What a PHD domain asks of a nanobody

The target is a PHD-type domain-containing protein from the nematode Caenorhabditis brenneri. PHD domains are small zinc-binding folds, and many of them read histone tails. The binder is a nanobody, a single antibody domain that makes contact mainly through three loops, CDR1 to CDR3. Everything here is computed, not measured: the complexes are predicted structures, and each verdict comes from how their interfaces score.

Target sequence: MSAKHAQRGNYESSDDEDEEDSTRKWCFCDDVSHGQMIRCDNRDCTLRWFHFPCIGITEAPKGKWICPRCDVTKKLNAKKTK

Starting nanobody: QVQLVESGGGLVQAGGSLRLSCAASGRTDSILFMGWFRQAQGKEREFVATILWPGGIAYYTNSVKGRFTISRDDATNTVYLQMNSLKPEDTAIYYCAALTAYGPGPYSNDKFYDYWGQGTQVTVSS

Computed backbone of the complex, before any changes:
Amino acid sequence: MSAKHAQRGNYESSDDEDEEDSTRKWCFCDDVSHGQMIRCDNRDCTLRWFHFPCIGITEAPKGKWICPRCDVTKKLNAKKTK
Amino acid sequence: QVQLVESGGGLVQAGGSLRLSCAASGRTDSILFMGWFRQAQGKEREFVATILWPGGIAYYTNSVKGRFTISRDDATNTVYLQMNSLKPEDTAIYYCAALTAYGPGPYSNDKFYDYWGQGTQVTVSS
Repeated sequence: MSAKHAQRGNYESSDDEDEEDSTRKWCFCDDVSHGQMIRCDNRDCTLRWFHFPCIGITEAPKGKWICPRCDVTKKLNAKKTK
Repeated sequence: QVQLVESGGGLVQAGGSLRLSCAASGRTDSILFMGWFRQAQGKEREFVATILWPGGIAYYTNSVKGRFTISRDDATNTVYLQMNSLKPEDTAIYYCAALTAYGPGPYSNDKFYDYWGQGTQVTVSS
């Protein structure tokens, strides 16, 4: 089996997100992609993409960014383990 | 197990102002959004305003933009709704509500809010 069958996986990452970007809903507002967007760096985030106005920013943050929902749940989980 | 206690409702003439308060107690560190819905007699409950607790970003329904201001006090876990330029159409029972970080729903949909206050009546006479 050539790398092309494994390369369908490369297309899968592109296909999954690219194919859904115009009709899929994101963010706390449950709306389609529009304007500037930022991705939550928590790989398990169920919202994944956020509109800049909905999170109160005008510029992309430097480095890693975790959305407010994931940040709150992370802090709550940390309290449980202590 | 969040308890919400509202205050500040009443009777006011059109053009007047009222300030609603809602204090949260219990496991308040789970709150992601805290805000206000209202229900006029014979109508469905509707979104008014909410605040994203981390960072304090406020959201409003269109009919109240420029007239109502939502704010928070982190130290007391209290949200306020300053209602200016009140109209008879603003007459309703106003409910404080909290959406926790475990609920992924949109901030404007009341069915995703986990905790609710008792409601406070606001009556605006013409």

Residues are numbered sequentially along each chain. In the starting model, the nanobody's Leu32, Phe33, Leu52 and Tyr107 gather around the target's Phe28, with Leu32 and Leu52 also reaching the target's Pro68. At one edge, binder Asp29 forms a salt bridge with target Lys79. In CDR3, binder Ala101 makes a backbone hydrogen bond to target Arg69. Each mutant below is compared with the parent sequence, meaning the best design so far, and its swaps are kept only if it does better.

Binder Tyr59, in CDR2, lies against target Cys54, and its side chain hydrogen-bonds to that residue's backbone. Pro104, in CDR3, only grazes the target's Leu47 and Arg69. What happens with Y59K and P104T together?

Prediction: the mutant is a better predicted binder, so Lys59 and Thr104 join the parent sequence. Lys59 still rests on Cys54 but lacks the hydrogen bond, and Thr104 just brushes Arg69. The contacts don't explain the gain.

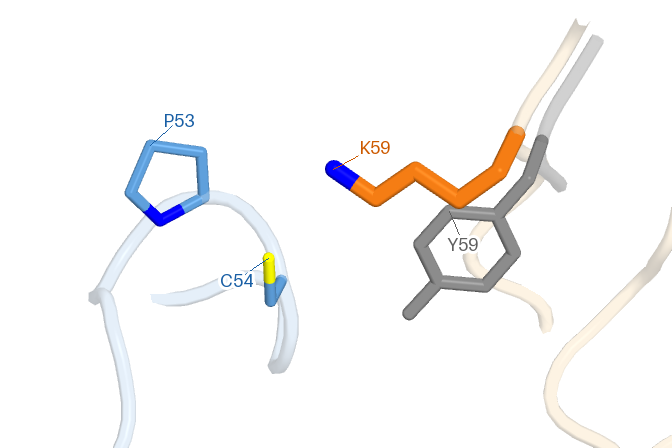
Y59K in close-up, with the old side chain in gray, the new one in orange, and the target's Pro53 and Cys54 in blue. Here and below, any dashes link polar atoms that lie close in one sampled model; the text follows the consensus of the predictions, so the two can differ.

Binder Ile57, in CDR2, sits on target Gly56. In CDR3, Gly103 makes a backbone hydrogen bond to Arg69, and Pro106 lies against Asp30. Do I57N, G103S and P106E improve on that?

Prediction: the modelled interaction gets weaker, and the parent sequence stands. Asn57 gains a hydrogen bond to the target's backbone at Pro53 and Cys54, while Ser103 keeps the one to Arg69. Glu106 touches Cys29 and Asp30, and a likely problem is that it sets one negative charge beside another.

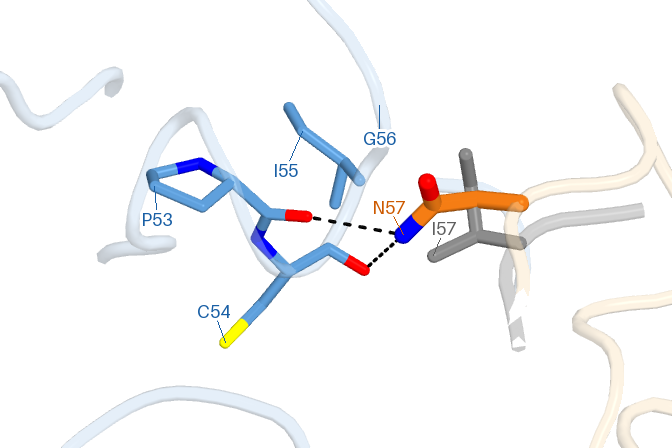
I57N in close-up, with the target's Pro53, Cys54, Ile55 and Gly56.

Binder Asp29, in CDR1, touches target Leu76 and forms the salt bridge with Lys79. Tyr102, in CDR3, also leans on Leu76. Can the nanobody take D29F and Y102G?

Prediction: this mutant is a far poorer predicted binder and is dropped. Phe29 covers Leu76 and Lys79 but cannot pair with the lysine's charge, which probably costs something. Gly102 has no steady contact at all, so the two losses can't be separated.

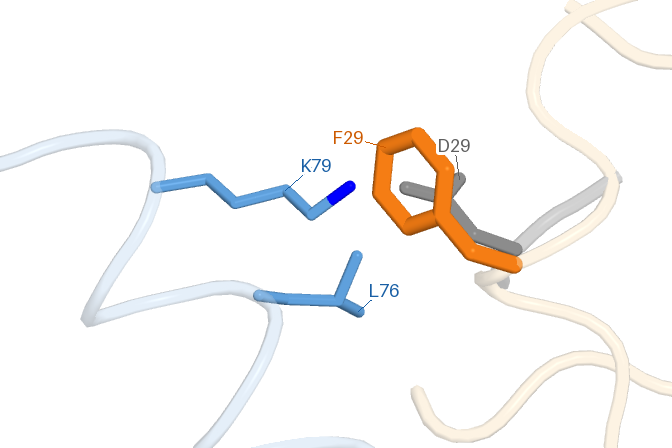
D29F in close-up, with the target's Leu76 and Lys79.

Next come two neighbors in CDR2. Binder Gly55 has no steady contact with the target, and Ile57 sits on Gly56. What do G55I and I57V do?

Prediction: the pair is predicted to boost binding, and both swaps enter the parent sequence. Ile55 and Val57 now both rest on the target's own Ile55. The likely reason is the extra greasy surface that isoleucine offers where glycine had no side chain.

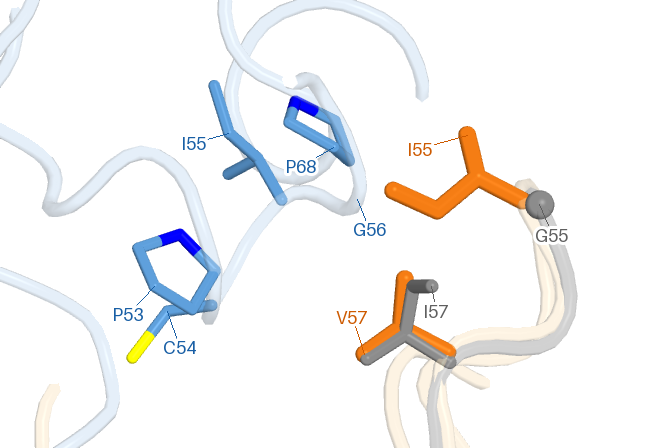
G55I and I57V in close-up, with the target's Pro53, Cys54, Ile55, Gly56 and Pro68.

Three consecutive CDR3 residues change in the next mutant. Binder Ala101 hydrogen-bonds to Arg69 through its backbone and touches Val72, Tyr102 lies on Thr73 and Leu76, and Gly103 makes its own backbone hydrogen bond to Arg69. How do A101V, Y102L and G103E fare?

Prediction: the modelled interaction gets stronger, and all three swaps are carried forward. Both backbone hydrogen bonds survive. Val101 touches Arg69 as well as Val72, plausibly because it is larger than alanine. Leu102 merely skims Arg69. Elsewhere, binder Pro54 reaches Val72 and Thr104 reaches Thr46.

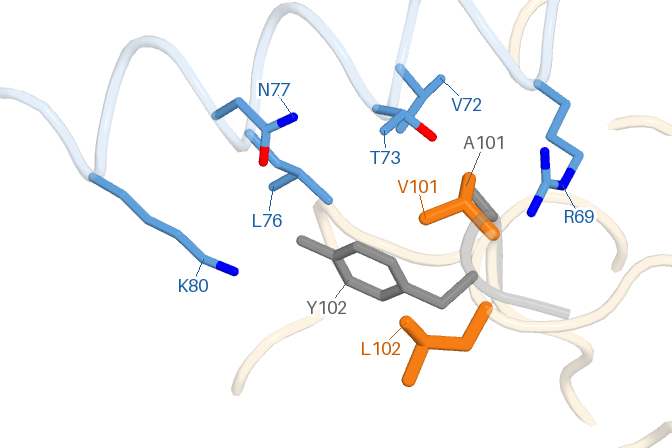
A101V and Y102L in close-up, with the target's Arg69, Val72, Thr73, Leu76, Asn77 and Lys80.

Binder Ile55 now covers the target's Ile55 and Pro68, and Glu103 holds Arg69 through a backbone hydrogen bond. Would I55S and E103L serve as well?

Prediction: no, binding is predicted to diminish sharply, and neither swap is kept. Ser55 scarcely meets target Ile55, and Leu103 loses its hydrogen bond. Binder Pro54 and Val57 also lose their contacts. Small, polar serine is probably a poor match for this greasy patch, though E103L may share the blame.

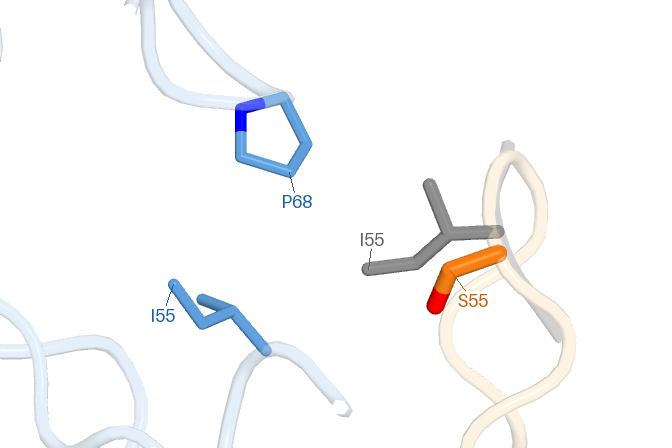
I55S in close-up, with the target's Ile55 and Pro68.

Binder Val101 hydrogen-bonds to Arg69 through its backbone and rests on Arg69 and Val72, while Thr104 touches Thr46. Is there room for V101P and T104G?

Prediction: the mutant is a much poorer predicted binder, and the parent sequence is unchanged. Pro101 keeps only Val72, and Gly104 grazes Leu47 and Arg69. The backbone hydrogen bonds from positions 101 and 103 are both gone, as are Pro54's contacts, although Ser30 picks up Leu76. Losing that double hold on Arg69 is a likely cause.

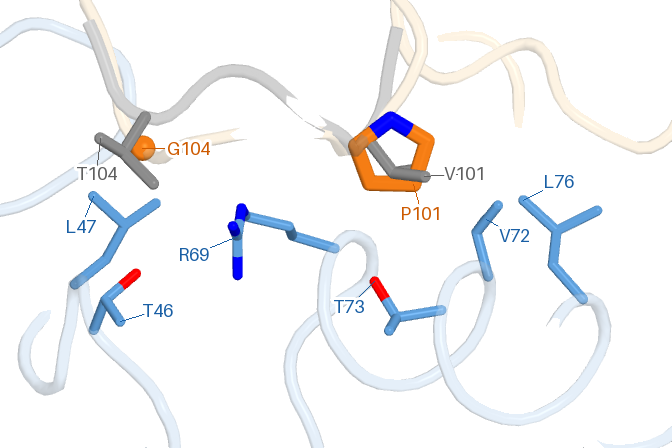
V101P and T104G in close-up, with the target's Thr46, Leu47, Arg69, Val72, Thr73 and Leu76.

D29F returns here with a different partner, K59Y. Binder Asp29 still has Leu76 and its salt bridge to Lys79, and Lys59 rests on Cys54. Does the new pairing change the picture?

Prediction: the modelled interaction gets weaker, and both swaps are set aside. Tyr59 recovers its side-chain hydrogen bond to the backbone of Cys54, and Phe29 lies on Leu76 and Lys79. The lost charge pairing at position 29 again offers a plausible reason.

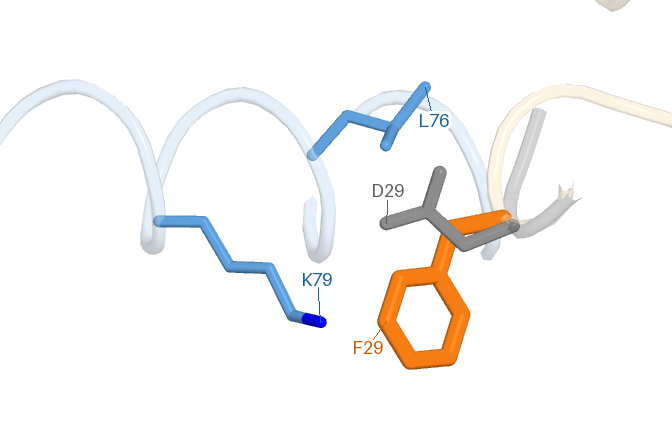
D29F in close-up, with the target's Leu76 and Lys79.

Binder Leu52, in CDR2, covers the target's Phe28 and Pro68, and Pro106 touches Cys29 and Asp30. What becomes of L52F and P106A?

Prediction: binding is predicted to fall steeply, and the parent sequence stays. The model settles on no reliable placement for this mutant, so there are no new contacts to read. Phenylalanine's greater bulk at position 52 may be hard to fit, but that is a guess.

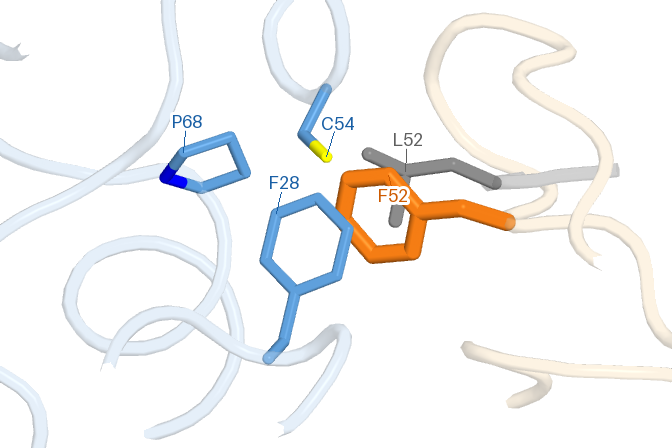
L52F in close-up, with the target's Phe28, Cys54 and Pro68.

Binder Leu102 only skims Arg69, while Glu103 hydrogen-bonds to it through its backbone. Can L102T and E103W add anything?

Prediction: this is a poorer predicted binder, and it goes no further. Thr102 skims Arg69 just as leucine did, and Trp103 keeps the backbone hydrogen bond. Thr104 shifts from Thr46 to Arg69. These contacts explain little; losing glutamate's negative charge near positively charged Arg69 may matter.

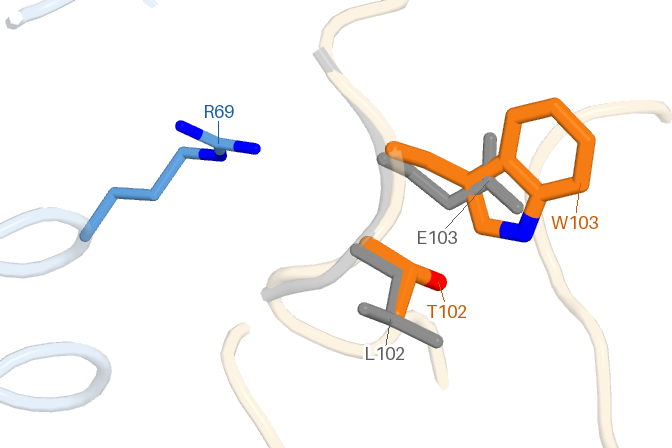
L102T and E103W in close-up, with the target's Arg69.

Binder Phe33 lies on Phe28. Tyr107 lies on Phe28 and Cys29 and shares a backbone-to-backbone hydrogen bond with Phe28, and Glu103 has its backbone link to Arg69. How well do F33I, E103Q and Y107M replace them?

Prediction: badly, with a much weaker modelled interaction, and none is adopted. Both backbone hydrogen bonds persist, but Ile33 hardly meets Phe28 and Met107 loses Cys29. Thr104 trades Thr46 for Arg69. The likely cost is two aromatic side chains removed from around the target's own phenylalanine.

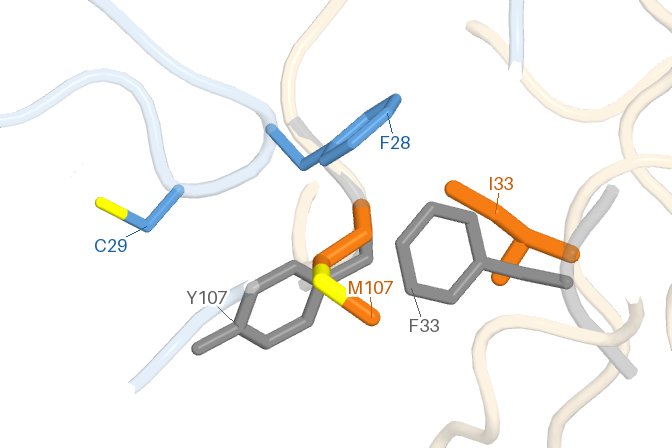
F33I and Y107M in close-up, with the target's Phe28 and Cys29.

Binder Leu52 covers Phe28 and Pro68, Val101 holds Arg69 and touches Val72, and Pro106 meets Cys29 and Asp30. Are L52V, V101M and P106L close enough substitutes?

Prediction: the mutant is a far poorer predicted binder, and the parent sequence holds. Val52 keeps both its contacts and Leu106 keeps Asp30, but Met101 has no steady contact. Leu32 also leaves Phe28, and Thr104 leaves Thr46. The loss of position 101's grip on Arg69 stands out as a probable factor.

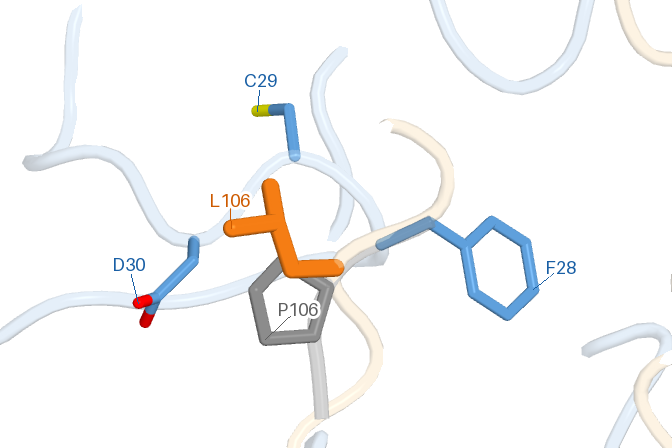
P106L in close-up, with the target's Phe28, Cys29 and Asp30.

Binder Leu32, in CDR1, spans Phe28, Pro68 and Arg69, and Ile55 covers the target's Ile55 and Pro68. What if L32V trims one and I55F enlarges the other?

Prediction: binding is predicted to diminish greatly, and neither swap is retained. Phe55 keeps both contacts, but Val32 loses Pro68, probably because it is smaller. Pro54 also leaves Val72 and Val101 leaves Arg69, while Thr104 gains Arg69.

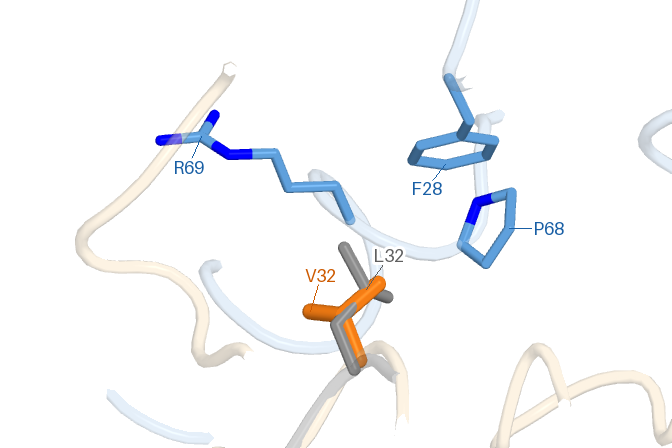
L32V in close-up, with the target's Phe28, Pro68 and Arg69.

Binder Thr104 touches Thr46, and Pro106 touches Cys29 and Asp30. Do the greasier T104I and P106V suit this edge of the site?

Prediction: the modelled interaction gets weaker, so threonine and proline remain. Ile104 has only fleeting contact with Thr46, Leu47 and Arg69, and Val106 loses Cys29. In CDR2, Pro54 loses Pro68 and Val72, and Ile55 loses Pro68. The contacts don't show which swap is responsible.

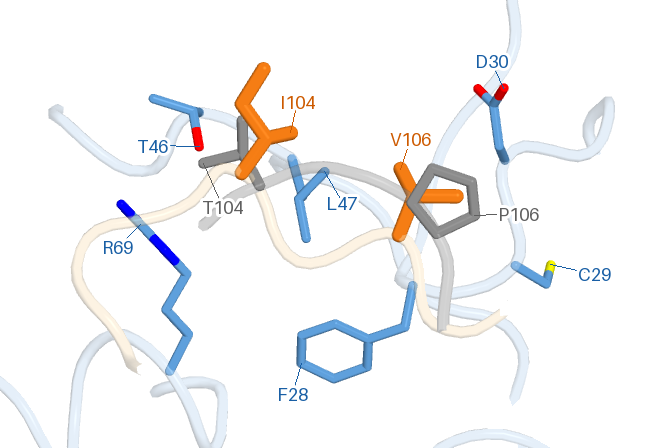
T104I and P106V in close-up, with the target's Phe28, Cys29, Asp30, Thr46, Leu47 and Arg69.

CDR1 is next. Binder Leu32 spans Phe28, Pro68 and Arg69, and Phe33 rests on Phe28. Does the loop tolerate L32I and F33P?

Prediction: the mutant is a far poorer predicted binder and is discarded. No dependable placement emerges, so its contacts can't be described. Replacing the aromatic ring at position 33 is one plausible cause.

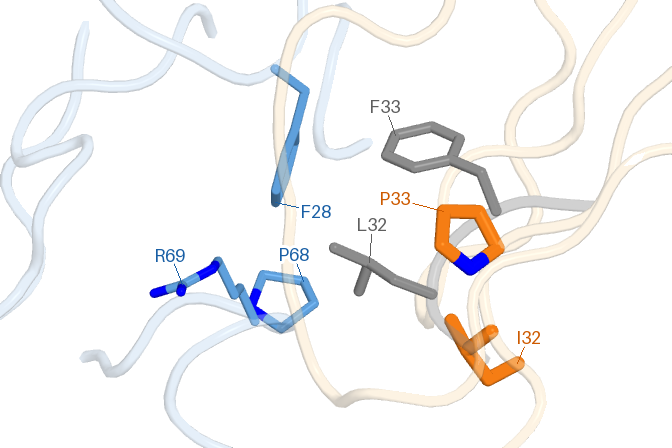
L32I and F33P in close-up, laid onto the earlier design's pose, with the target's Phe28, Pro68 and Arg69.

Binder Ser30 grazes Val72 and Leu76, Pro54 covers Pro68 and Val72, and Thr104 touches Thr46. Could larger aromatics do more, through S30F, P54W and T104W?

Prediction: binding is predicted to drop heavily, and the parent sequence is kept. Phe30 grazes the same two residues, Trp54 loses Pro68, and Trp104 adds Arg69 to Thr46. Binder Ile55 also loses target Ile55. Three bulky side chains may simply crowd the interface.

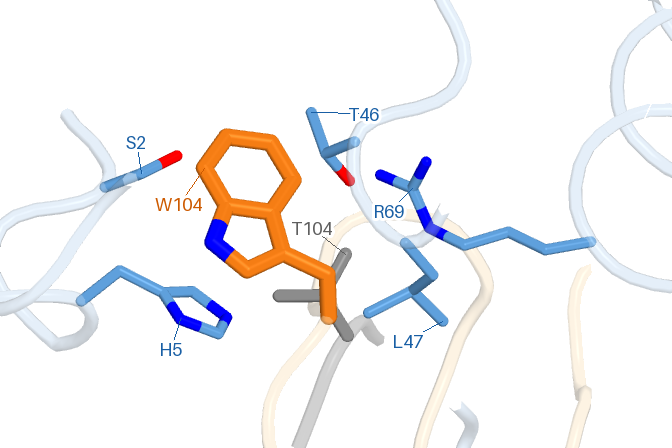
T104W in close-up, with the target's Ser2, His5, Thr46, Leu47 and Arg69.

The overall best is therefore the parent sequence that came out of the A101V, Y102L and G103E mutant. It is a far better predicted binder than the starting design, from which it differs by Y59K, P104T, G55I, I57V, A101V, Y102L and G103E.

Final nanobody: QVQLVESGGGLVQAGGSLRLSCAASGRTDSILFMGWFRQAQGKEREFVATILWPIGVAKYTNSVKGRFTISRDDATNTVYLQMNSLKPEDTAIYYCAALTVLETGPYSNDKFYDYWGQGTQVTVSS

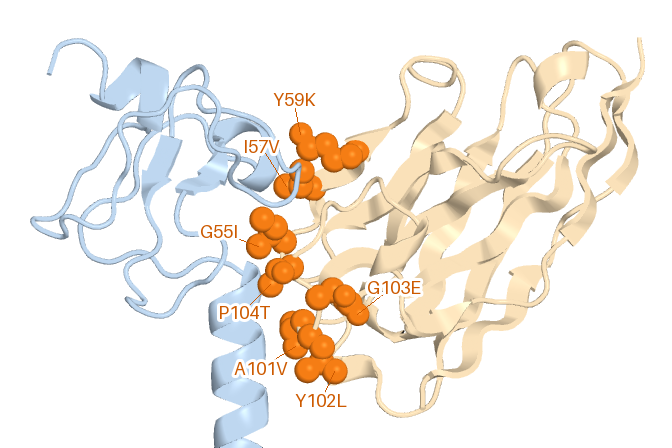
The whole final complex, with the target in pale blue, the binder in pale orange, and the side chains that differ from the start as orange spheres.

What does this target want from a binder? Every mutant changed at least two residues, so these lessons are what the predictions favor, not proof about single positions.

Around the target's Phe28 and Pro68, they favor a snug greasy cluster: leucine at binder positions 32 and 52, and aromatics at 33 and 107. Even modest changes in size there appear only in much poorer mutants. Position 55 favors a greasy side chain such as isoleucine over glycine or serine; phenylalanine keeps the contacts, but its one test is clouded by L32V.

Along target Arg69 and Val72, valine suits position 101, where it pairs a backbone hydrogen bond with greasy contact. Proline and methionine both lose that bond. Glutamate looks best at 103, though its contribution is never isolated.

At the edges, aspartate at 29 answers Lys79's positive charge, and both mutants without it do worse. Position 106 favors proline, and a negative charge facing Asp30 looks unwise. Position 104 favors threonine over glycine, isoleucine or tryptophan. Lysine at 59 does better than tyrosine in both comparisons, despite making fewer contacts, and the models don't say why.

The things to avoid are lost charge pairing at Lys79, small or polar side chains on the greasy patch, and extra bulk where the fit is already close. A new contact or hydrogen bond is not, by itself, a sign of a better predicted binder.